Interviewer: How does a small protein grip a site that mixes a strand's backbone hydrogen-bonding groups with greasy leucines, prolines and positively charged side chains? That is the problem a PKD domain-containing protein from Tetrasphaera jenkinsii poses for this 94-residue minibinder.

The target is: MAMITDAFHKTPLAAPQLTMQPPGGKTLVTLPNFFQVSWPDRGVLPGELDTLSAADWFGMNITLKPELNSITYSFGDGSTVGPTLNLGGPYPSGDITKTFDEAGEFQVSADAVYTGWVSIDGSEWIEIPGTVAIAGTPERVSVKTARNSLYLS

The starting binder is: EERYDVSSNFDLFGKLFELIFIKGQPVKLVVEVDDDDDDKFLSASVNRGGLVVEKGSSSSSSITSFTAPFKNEEELERLLWFVIADLLFDDDDQ

Co-folded model of the target and the binder:
Amino acid sequence: MAMITDAFHKTPLAAPQLTMQPPGGKTLVTLPNFFQVSWPDRGVLPGELDTLSAADWFGMNITLKPELNSITYSFGDGSTVGPTLNLGGPYPSGDITKTFDEAGEFQVSADAVYTGWVSIDGSEWIEIPGTVAIAGTPERVSVKTARNSLYLS
Amino acid sequence: EERYDVSSNFDLFGKLFELIFIKGQPVKLVVEVDDDDDDKFLSASVNRGGLVVEKGSSSSSSITSFTAPFKNEEELERLLWFVIADLLFDDDDQ
């Protein structure tokens, strides 16, 4: 089991990619922003099987299956959302939202925690002890002020 | 002509709903953003049946406009969120 745990920790697990609506990395103070996680076409994705070389494993067929345990969203102002399995979504129904109270530059990110399962020579899935944390790439968000005026006409 | 400065988006929409749908009062919403070198603005004229939006910036002499109908507060709110968000975007995700 210790060798299998080490192999899982070395697996190139996919990092979450975070997108925001409005797009383009700009928003306004008080405007609600909507965040969504997507997965790149790189690395081993949640639920994707990764079969290790039998030559490195004494002729055994070791298959790993990573599982997403949680996402934690960080908004750059010290606030966070999570741990959660909610991947967010677009306006208006997305569940991962942030409204900034001050103008400024913020780094937003989503970080994943994975657990894993192993099958040895086609065995039933055995849970691998422990977790692996994978940081997503931070994205820069520029928060501007706006002046909203209503006129009766 | 009365002017209301609004610091919160849901307070803005609550006031708009009262004026438009309960009192039948047409209003004009003006949003002004200082975006580094380029002050941006939109002006949205709102009555019960429709929204007329004009957008511009200090770096351009042209003003773009469009008209969109709506049936209820929810549709109006969605339109307003979209046009305010679009004001910030220099390229297209129209």

Designer: It pairs two strands with the target's strand and sets two helices against the surrounding surface. All structures and outcomes here are computed predictions, untested by experiment. Each variant edits the best binder so far, the incumbent, and is compared with it.

Interviewer: Is arginine in place of Leu19, with serine in place of Pro26, an upgrade or a downgrade?

Designer: Neither; a predicted sideways move. Arg19 still rests on target Leu152, perhaps using its hydrocarbon stem as a leucine substitute. Ser26 gives up proline's backbone hydrogen bonds to target Ser153, apparently at little cost. The starting design stays.

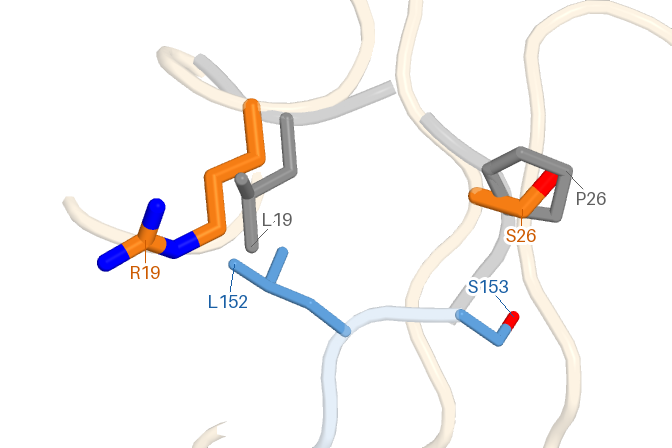
Arginine in place of Leu19 and serine in place of Pro26 near target Leu152 and Ser153, with old side chains gray, new ones orange and target residues blue. Throughout, dashed lines are the polar contacts of just the one model drawn; the discussion ignores those that don't recur across predictions.

Interviewer: Does glycine in place of Asp34 make a better binder?

Designer: No, it is predicted worse. The aspartate only grazes target Lys144 and Thr145, but with glycine there, neighbouring binder Asp35 loses its salt bridge to target Lys26. A floppier, less negative loop may suit these lysines poorly.

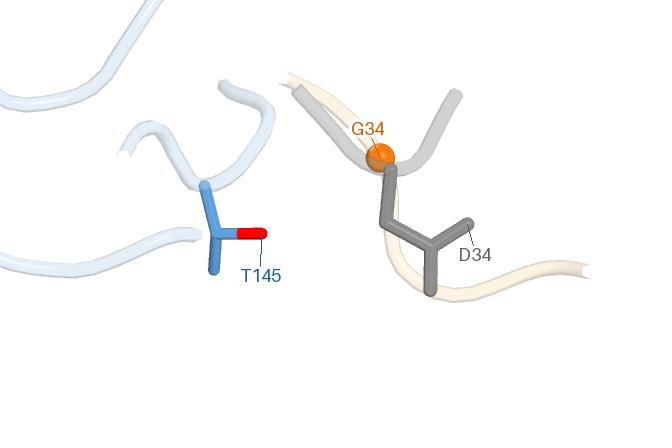
Glycine in place of Asp34, near target Thr145.

Interviewer: Give a verdict on leucine in place of Arg3: tighter, looser or the same?

Designer: About the same, as modelled. This first-strand edit removes a positive charge near target Arg147 but sacrifices a hydrogen bond to target Ser149, and the two may cancel. Packing against target Tyr151 persists.

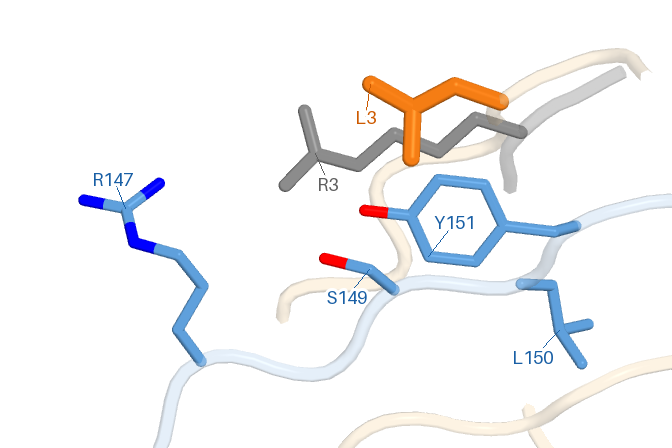
Leucine in place of Arg3, near target Arg147, Ser149 and Tyr151.

Interviewer: Do valine in place of Glu2 and leucine in place of Arg78 make the binder less effective?

Designer: No, it is predicted about equally effective. Val2 keeps the backbone pairing with target Leu152, and Leu78, on the second helix, lies against target Tyr91 as arginine does. Neither contact appears to need a charge.

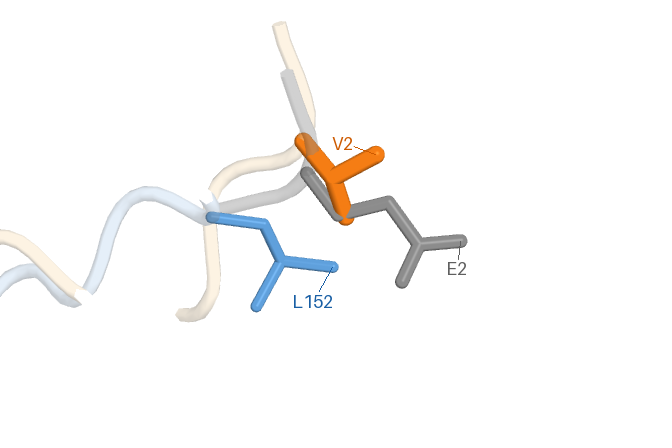
Valine in place of Glu2, beside target Leu152.

Interviewer: Does tyrosine in place of Trp81 gain or lose affinity?

Designer: It gains predicted affinity and becomes the incumbent. On the second helix, tryptophan nestles among target Gln21, Pro22, Leu31, Pro32 and Tyr91, hydrogen-bonding to the backbone of Pro32. Tyrosine keeps an aromatic ring in that patch and bonds to the backbones of both Gln21 and Pro32. Its hydroxyl can both donate and accept, which may explain the better fit.

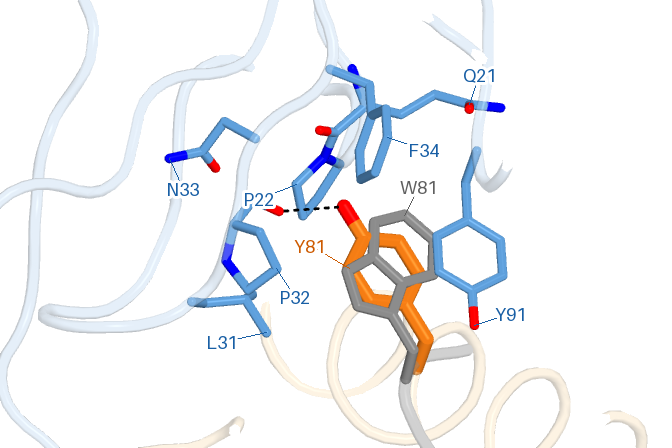
Tyrosine in place of Trp81, among target Gln21, Leu31, Pro32, Phe34 and Tyr91.

Interviewer: Weaker or stronger: glutamine in place of both Asn9 and Asp35?

Designer: Stronger, by prediction, so both edits carry forward. On the first helix, the longer Gln9 loses a side-chain hydrogen bond to target Thr30 but extends its packing from target Leu31 to Leu28 and Thr30. In the loop, Gln35 trades salt bridges with target Lys26 and Lys144 for a hydrogen bond to Lys26. Neither edit can take the credit alone.

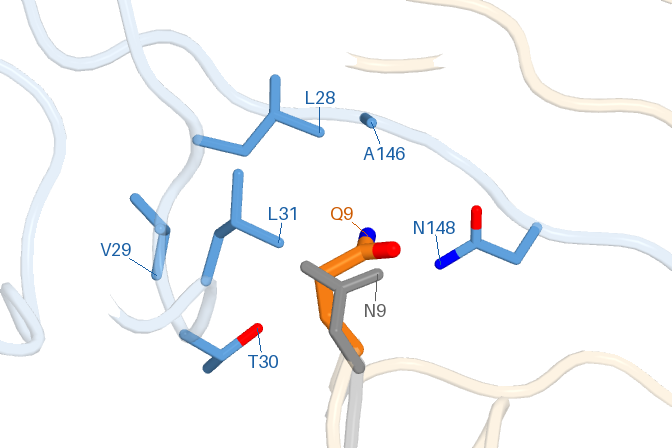
Glutamine in place of Asn9, near target Leu28, Thr30 and Leu31.

Interviewer: Is lysine in place of Val31 an upgrade or a downgrade?

Designer: A large predicted downgrade, with no reliable bound arrangement. This second-strand valine only brushes target Ala146, Arg147 and Asn148, so direct contacts don't explain the loss. A long, charged side chain may disturb the strand's seating or the binder's fold.

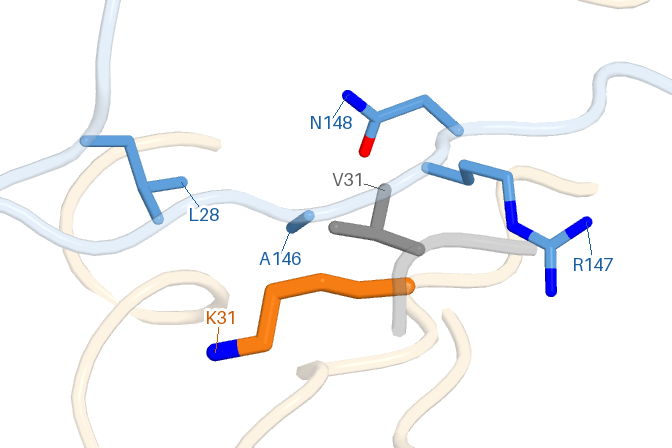
Lysine in place of Val31, near target Leu28, Ala146, Arg147 and Asn148.

Interviewer: Is the variant with isoleucine in place of Lys28 the better binder?

Designer: No, it is predicted far worse. Lys28 pairs its backbone with target Tyr151, whereas isoleucine makes no lasting contact. The binder shifts, and its Glu2 lets go of target Leu152. Isoleucine usually suits strands, so the cause is unclear.

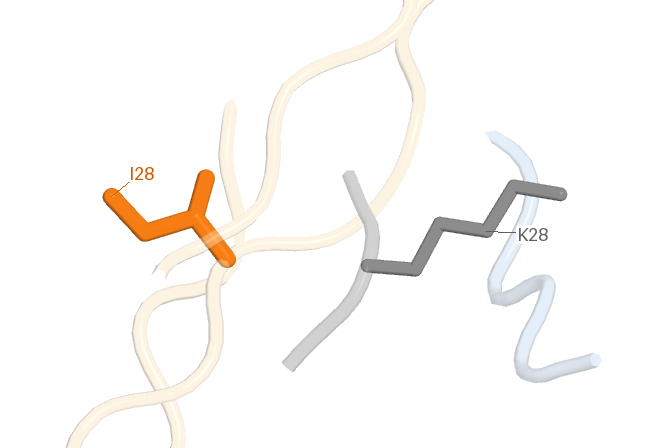
Isoleucine in place of Lys28, with the old binder overlaid on the new pose and no target residue near enough to draw.

Interviewer: Tighter, looser or the same with methionine in place of Val6?

Designer: Much looser in the prediction, which finds no convincing way to dock it. Val6 holds the first strand to target Asn148 through backbone hydrogen bonds. Its compact, branched side chain may support that geometry better than long, flexible methionine.

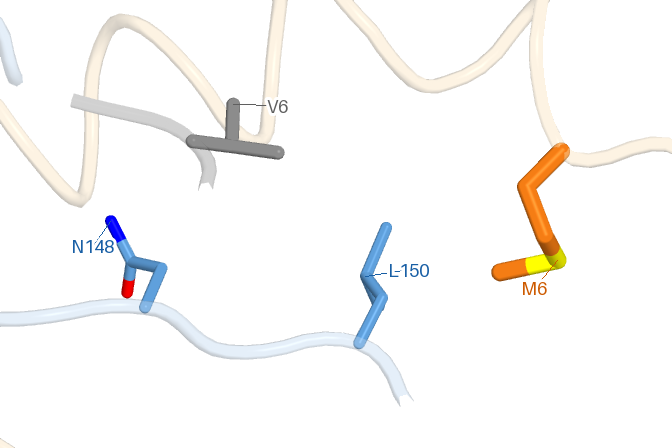
Methionine in place of Val6, overlaid on the earlier pose near target Asn148 and Leu150.

Interviewer: Do proline in place of Val6 and asparagine in place of Leu12 render the binder less effective?

Designer: Yes, it is predicted less effective. Proline, which has no backbone amide hydrogen, loses the pairing with target Asn148. On the first helix, polar Asn12 abandons leucine's packing against target Asn148 and Leu150. Either loss could be responsible.

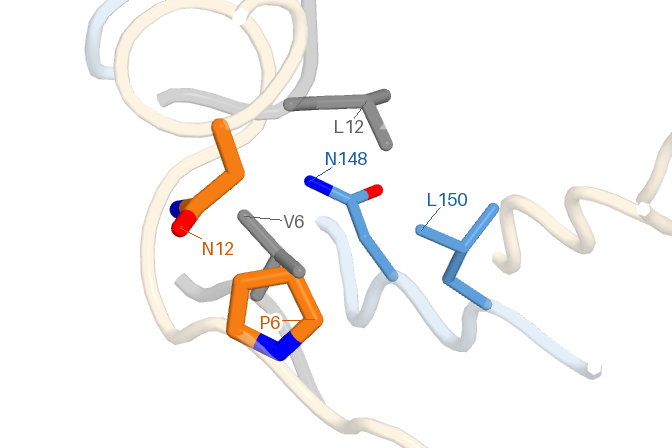
Proline in place of Val6 and asparagine in place of Leu12, near target Asn148 and Leu150.

Interviewer: Is affinity gained or lost with tryptophan in place of Arg3?

Designer: Neither; computed affinity is roughly conserved. Like leucine, tryptophan stays against target Tyr151 while shedding both the charge near target Arg147 and the hydrogen bond to target Ser149. The large ring brings no evident advantage.

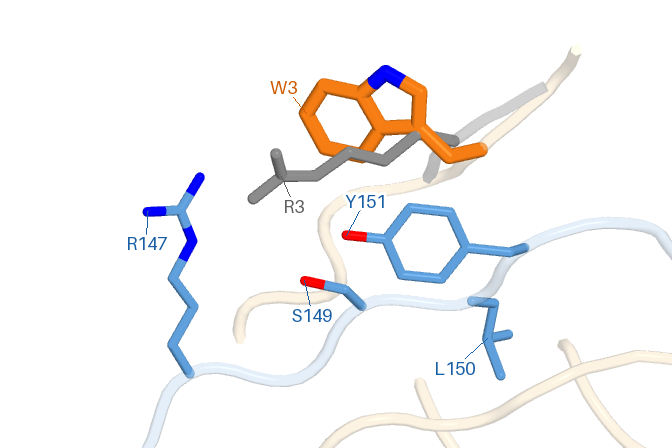
Tryptophan in place of Arg3, near target Arg147, Ser149 and Tyr151.

Interviewer: Weaker or stronger with lysine in place of Glu2?

Designer: Neither, as modelled. The charge reverses, yet the backbone hydrogen bonding and packing with target Leu152 remain, as one might expect with an uncharged partner.

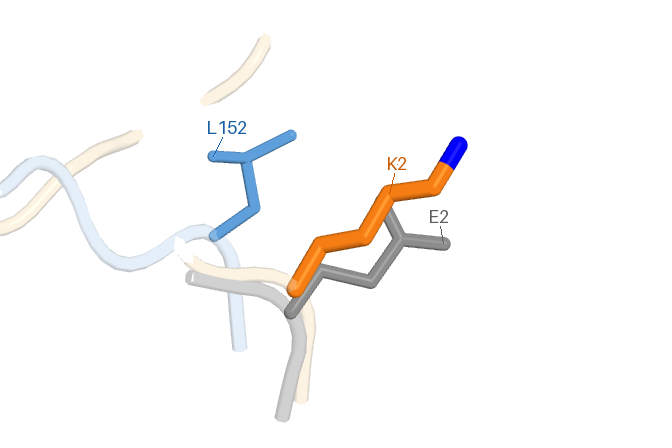
Lysine in place of Glu2, beside target Leu152.

Interviewer: Would tyrosine in place of Leu29 be an upgrade or a downgrade?

Designer: A predicted downgrade. This second-strand tyrosine keeps leucine's contact with target Leu150 and adds a hydrogen bond to target Asn148. However, binder Val6 loses a hydrogen bond to that same asparagine, and binder Gln9 comes off target Leu28. The ring may crowd its neighbours, costing more than its new bond earns.

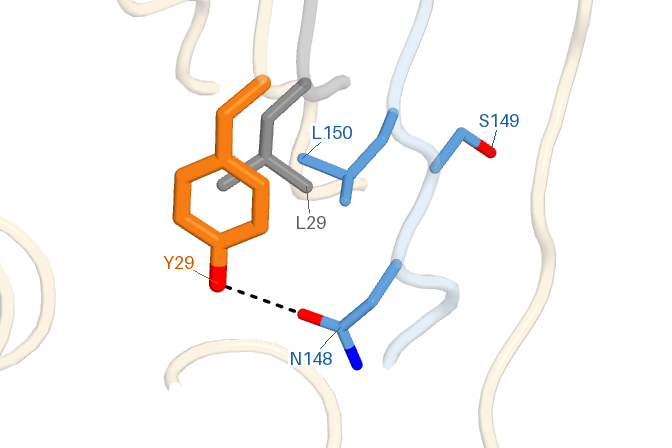
Tyrosine in place of Leu29, near target Asn148, Ser149 and Leu150.

Interviewer: Does proline in place of Glu2 give a better binder?

Designer: No, it is predicted comparable. Pro2 keeps both packing and backbone pairing with target Leu152. That suggests this position bonds through its carbonyl, which proline still offers.

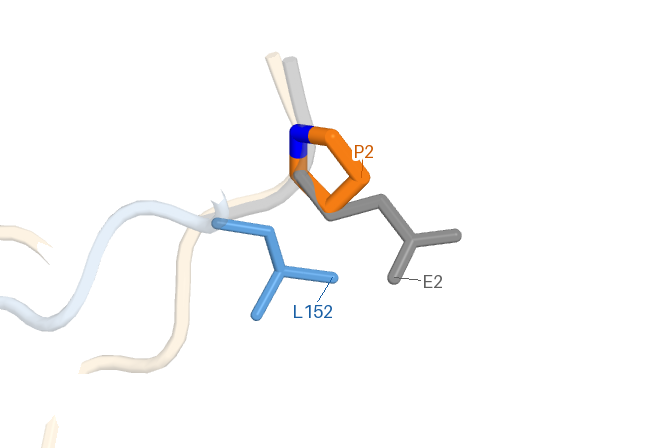
Proline in place of Glu2, beside target Leu152.

Interviewer: What is the verdict on glutamate in place of Leu19 with aspartate in place of Val33?

Designer: Far looser predicted binding, with no trustworthy placement on the target. In the incumbent, first-helix Leu19 skims target Leu150, and second-strand Val33 sits against target Leu28 and Lys144. Burying acids in these greasy surroundings is probably costly, even with a lysine nearby, though the two effects can't be separated.

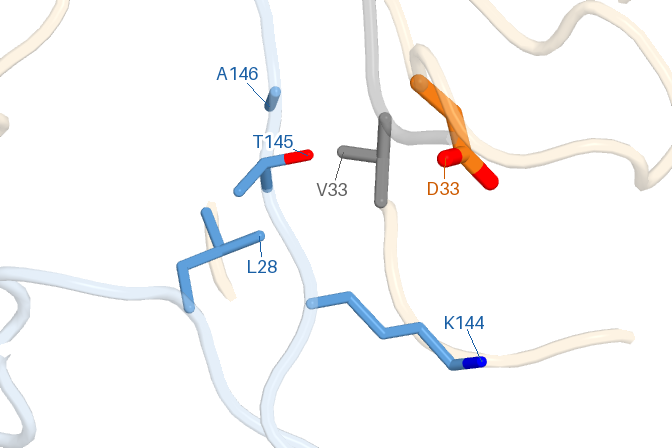
Aspartate in place of Val33, near target Leu28, Lys144 and Ala146.

Interviewer: Does isoleucine in place of both Tyr4 and Arg78 make the binder less effective?

Designer: No, it is predicted more effective, and this variant becomes the incumbent. Ile4 preserves the backbone pairing with target Leu150 and the packing against target Leu152. Ile78 stays on target Tyr91, though a backbone hydrogen bond goes. Elsewhere, binder Glu32 gains packing against target Arg147, and binder Asp34 forms a salt bridge with it. Isoleucine's liking for strands might help, but the local contacts don't explain the gain, and neither edit is tested alone.

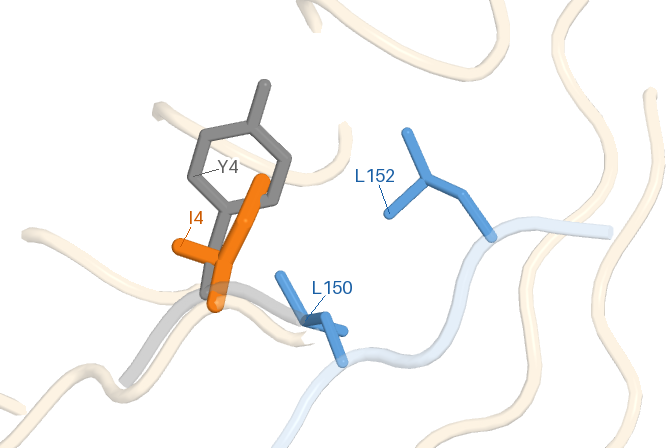
Isoleucine in place of Tyr4, near target Leu150 and Leu152.

Interviewer: With isoleucine in place of Leu88 and aspartate in place of Phe89, is affinity gained or lost?

Designer: Predicted affinity falls. Ile88, on the second helix, keeps leucine's contacts with target Lys26, Thr27 and Leu28 and adds Pro22. In the following loop, Asp89 loses phenylalanine's hold on target Pro23 and Gly24. Losing that nonpolar cover is a plausible cause, although both edits could contribute.

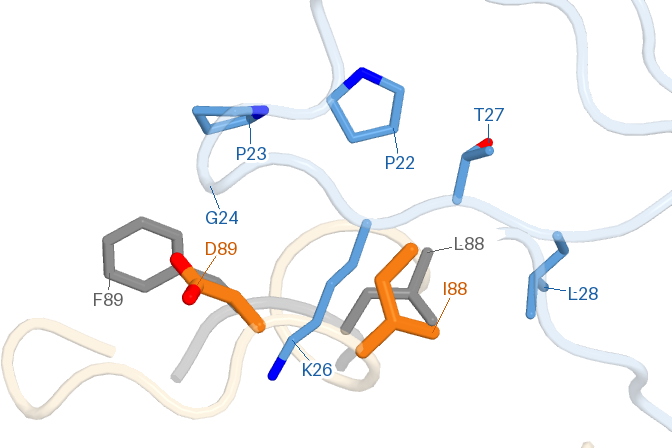
Isoleucine in place of Leu88 and aspartate in place of Phe89, near target Pro22, Pro23, Gly24 and Leu28.

Interviewer: Which design comes out best overall?

Designer: The one carrying Ile4, Gln9, Gln35, Ile78 and Tyr81. It is predicted to bind far better than the start, with a confidently modelled interface.

Its sequence is: EERIDVSSQFDLFGKLFELIFIKGQPVKLVVEVDQDDDDKFLSASVNRGGLVVEKGSSSSSSITSFTAPFKNEEELEILLYFVIADLLFDDDDQ

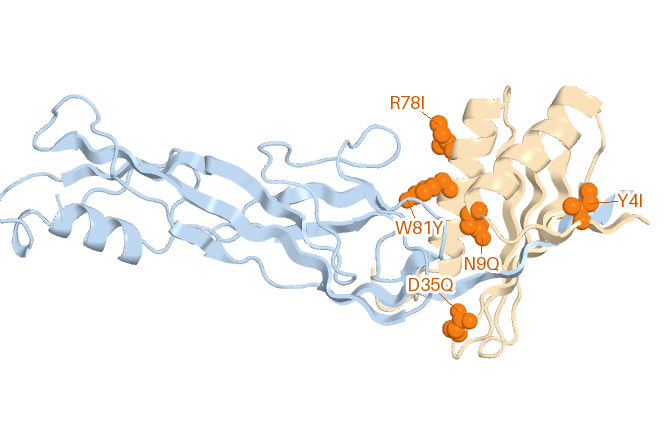
The whole final complex, with the target pale blue, the binder pale orange and side chains that differ from the start as orange spheres.

Interviewer: So what does this target want from a binder?

Designer: The predictions favor backbone pairing along both edges of the target's last strand, through binder positions 2, 4 and 6 on one side and 28, 30, 32 and 34 on the other. Positions 2 and 3 accept varied side chains. Elsewhere, the favored binder has aliphatic residues at 4, 6, 12, 29, 31 and 33, and keeps Lys28.

Against the target's leucine- and proline-bearing loops, the clearest preference is for binder Tyr81, whose ring packs while its hydroxyl reaches backbone groups. Binder Gln9, Ile78, Leu88 and Phe89 supply further packing, while acidic loop residues at 34, 36 and 90 meet target Arg147, Lys144 and Lys26.

The predictions argue against bulkier side chains at binder positions 6 and 29, lysine at 31, isoleucine at 28 and glycine at 34. Less certainly, because those edits come in pairs, they also discourage proline at 6 and replacing the nonpolar residues at 12, 33 and 89 with polar or acidic ones.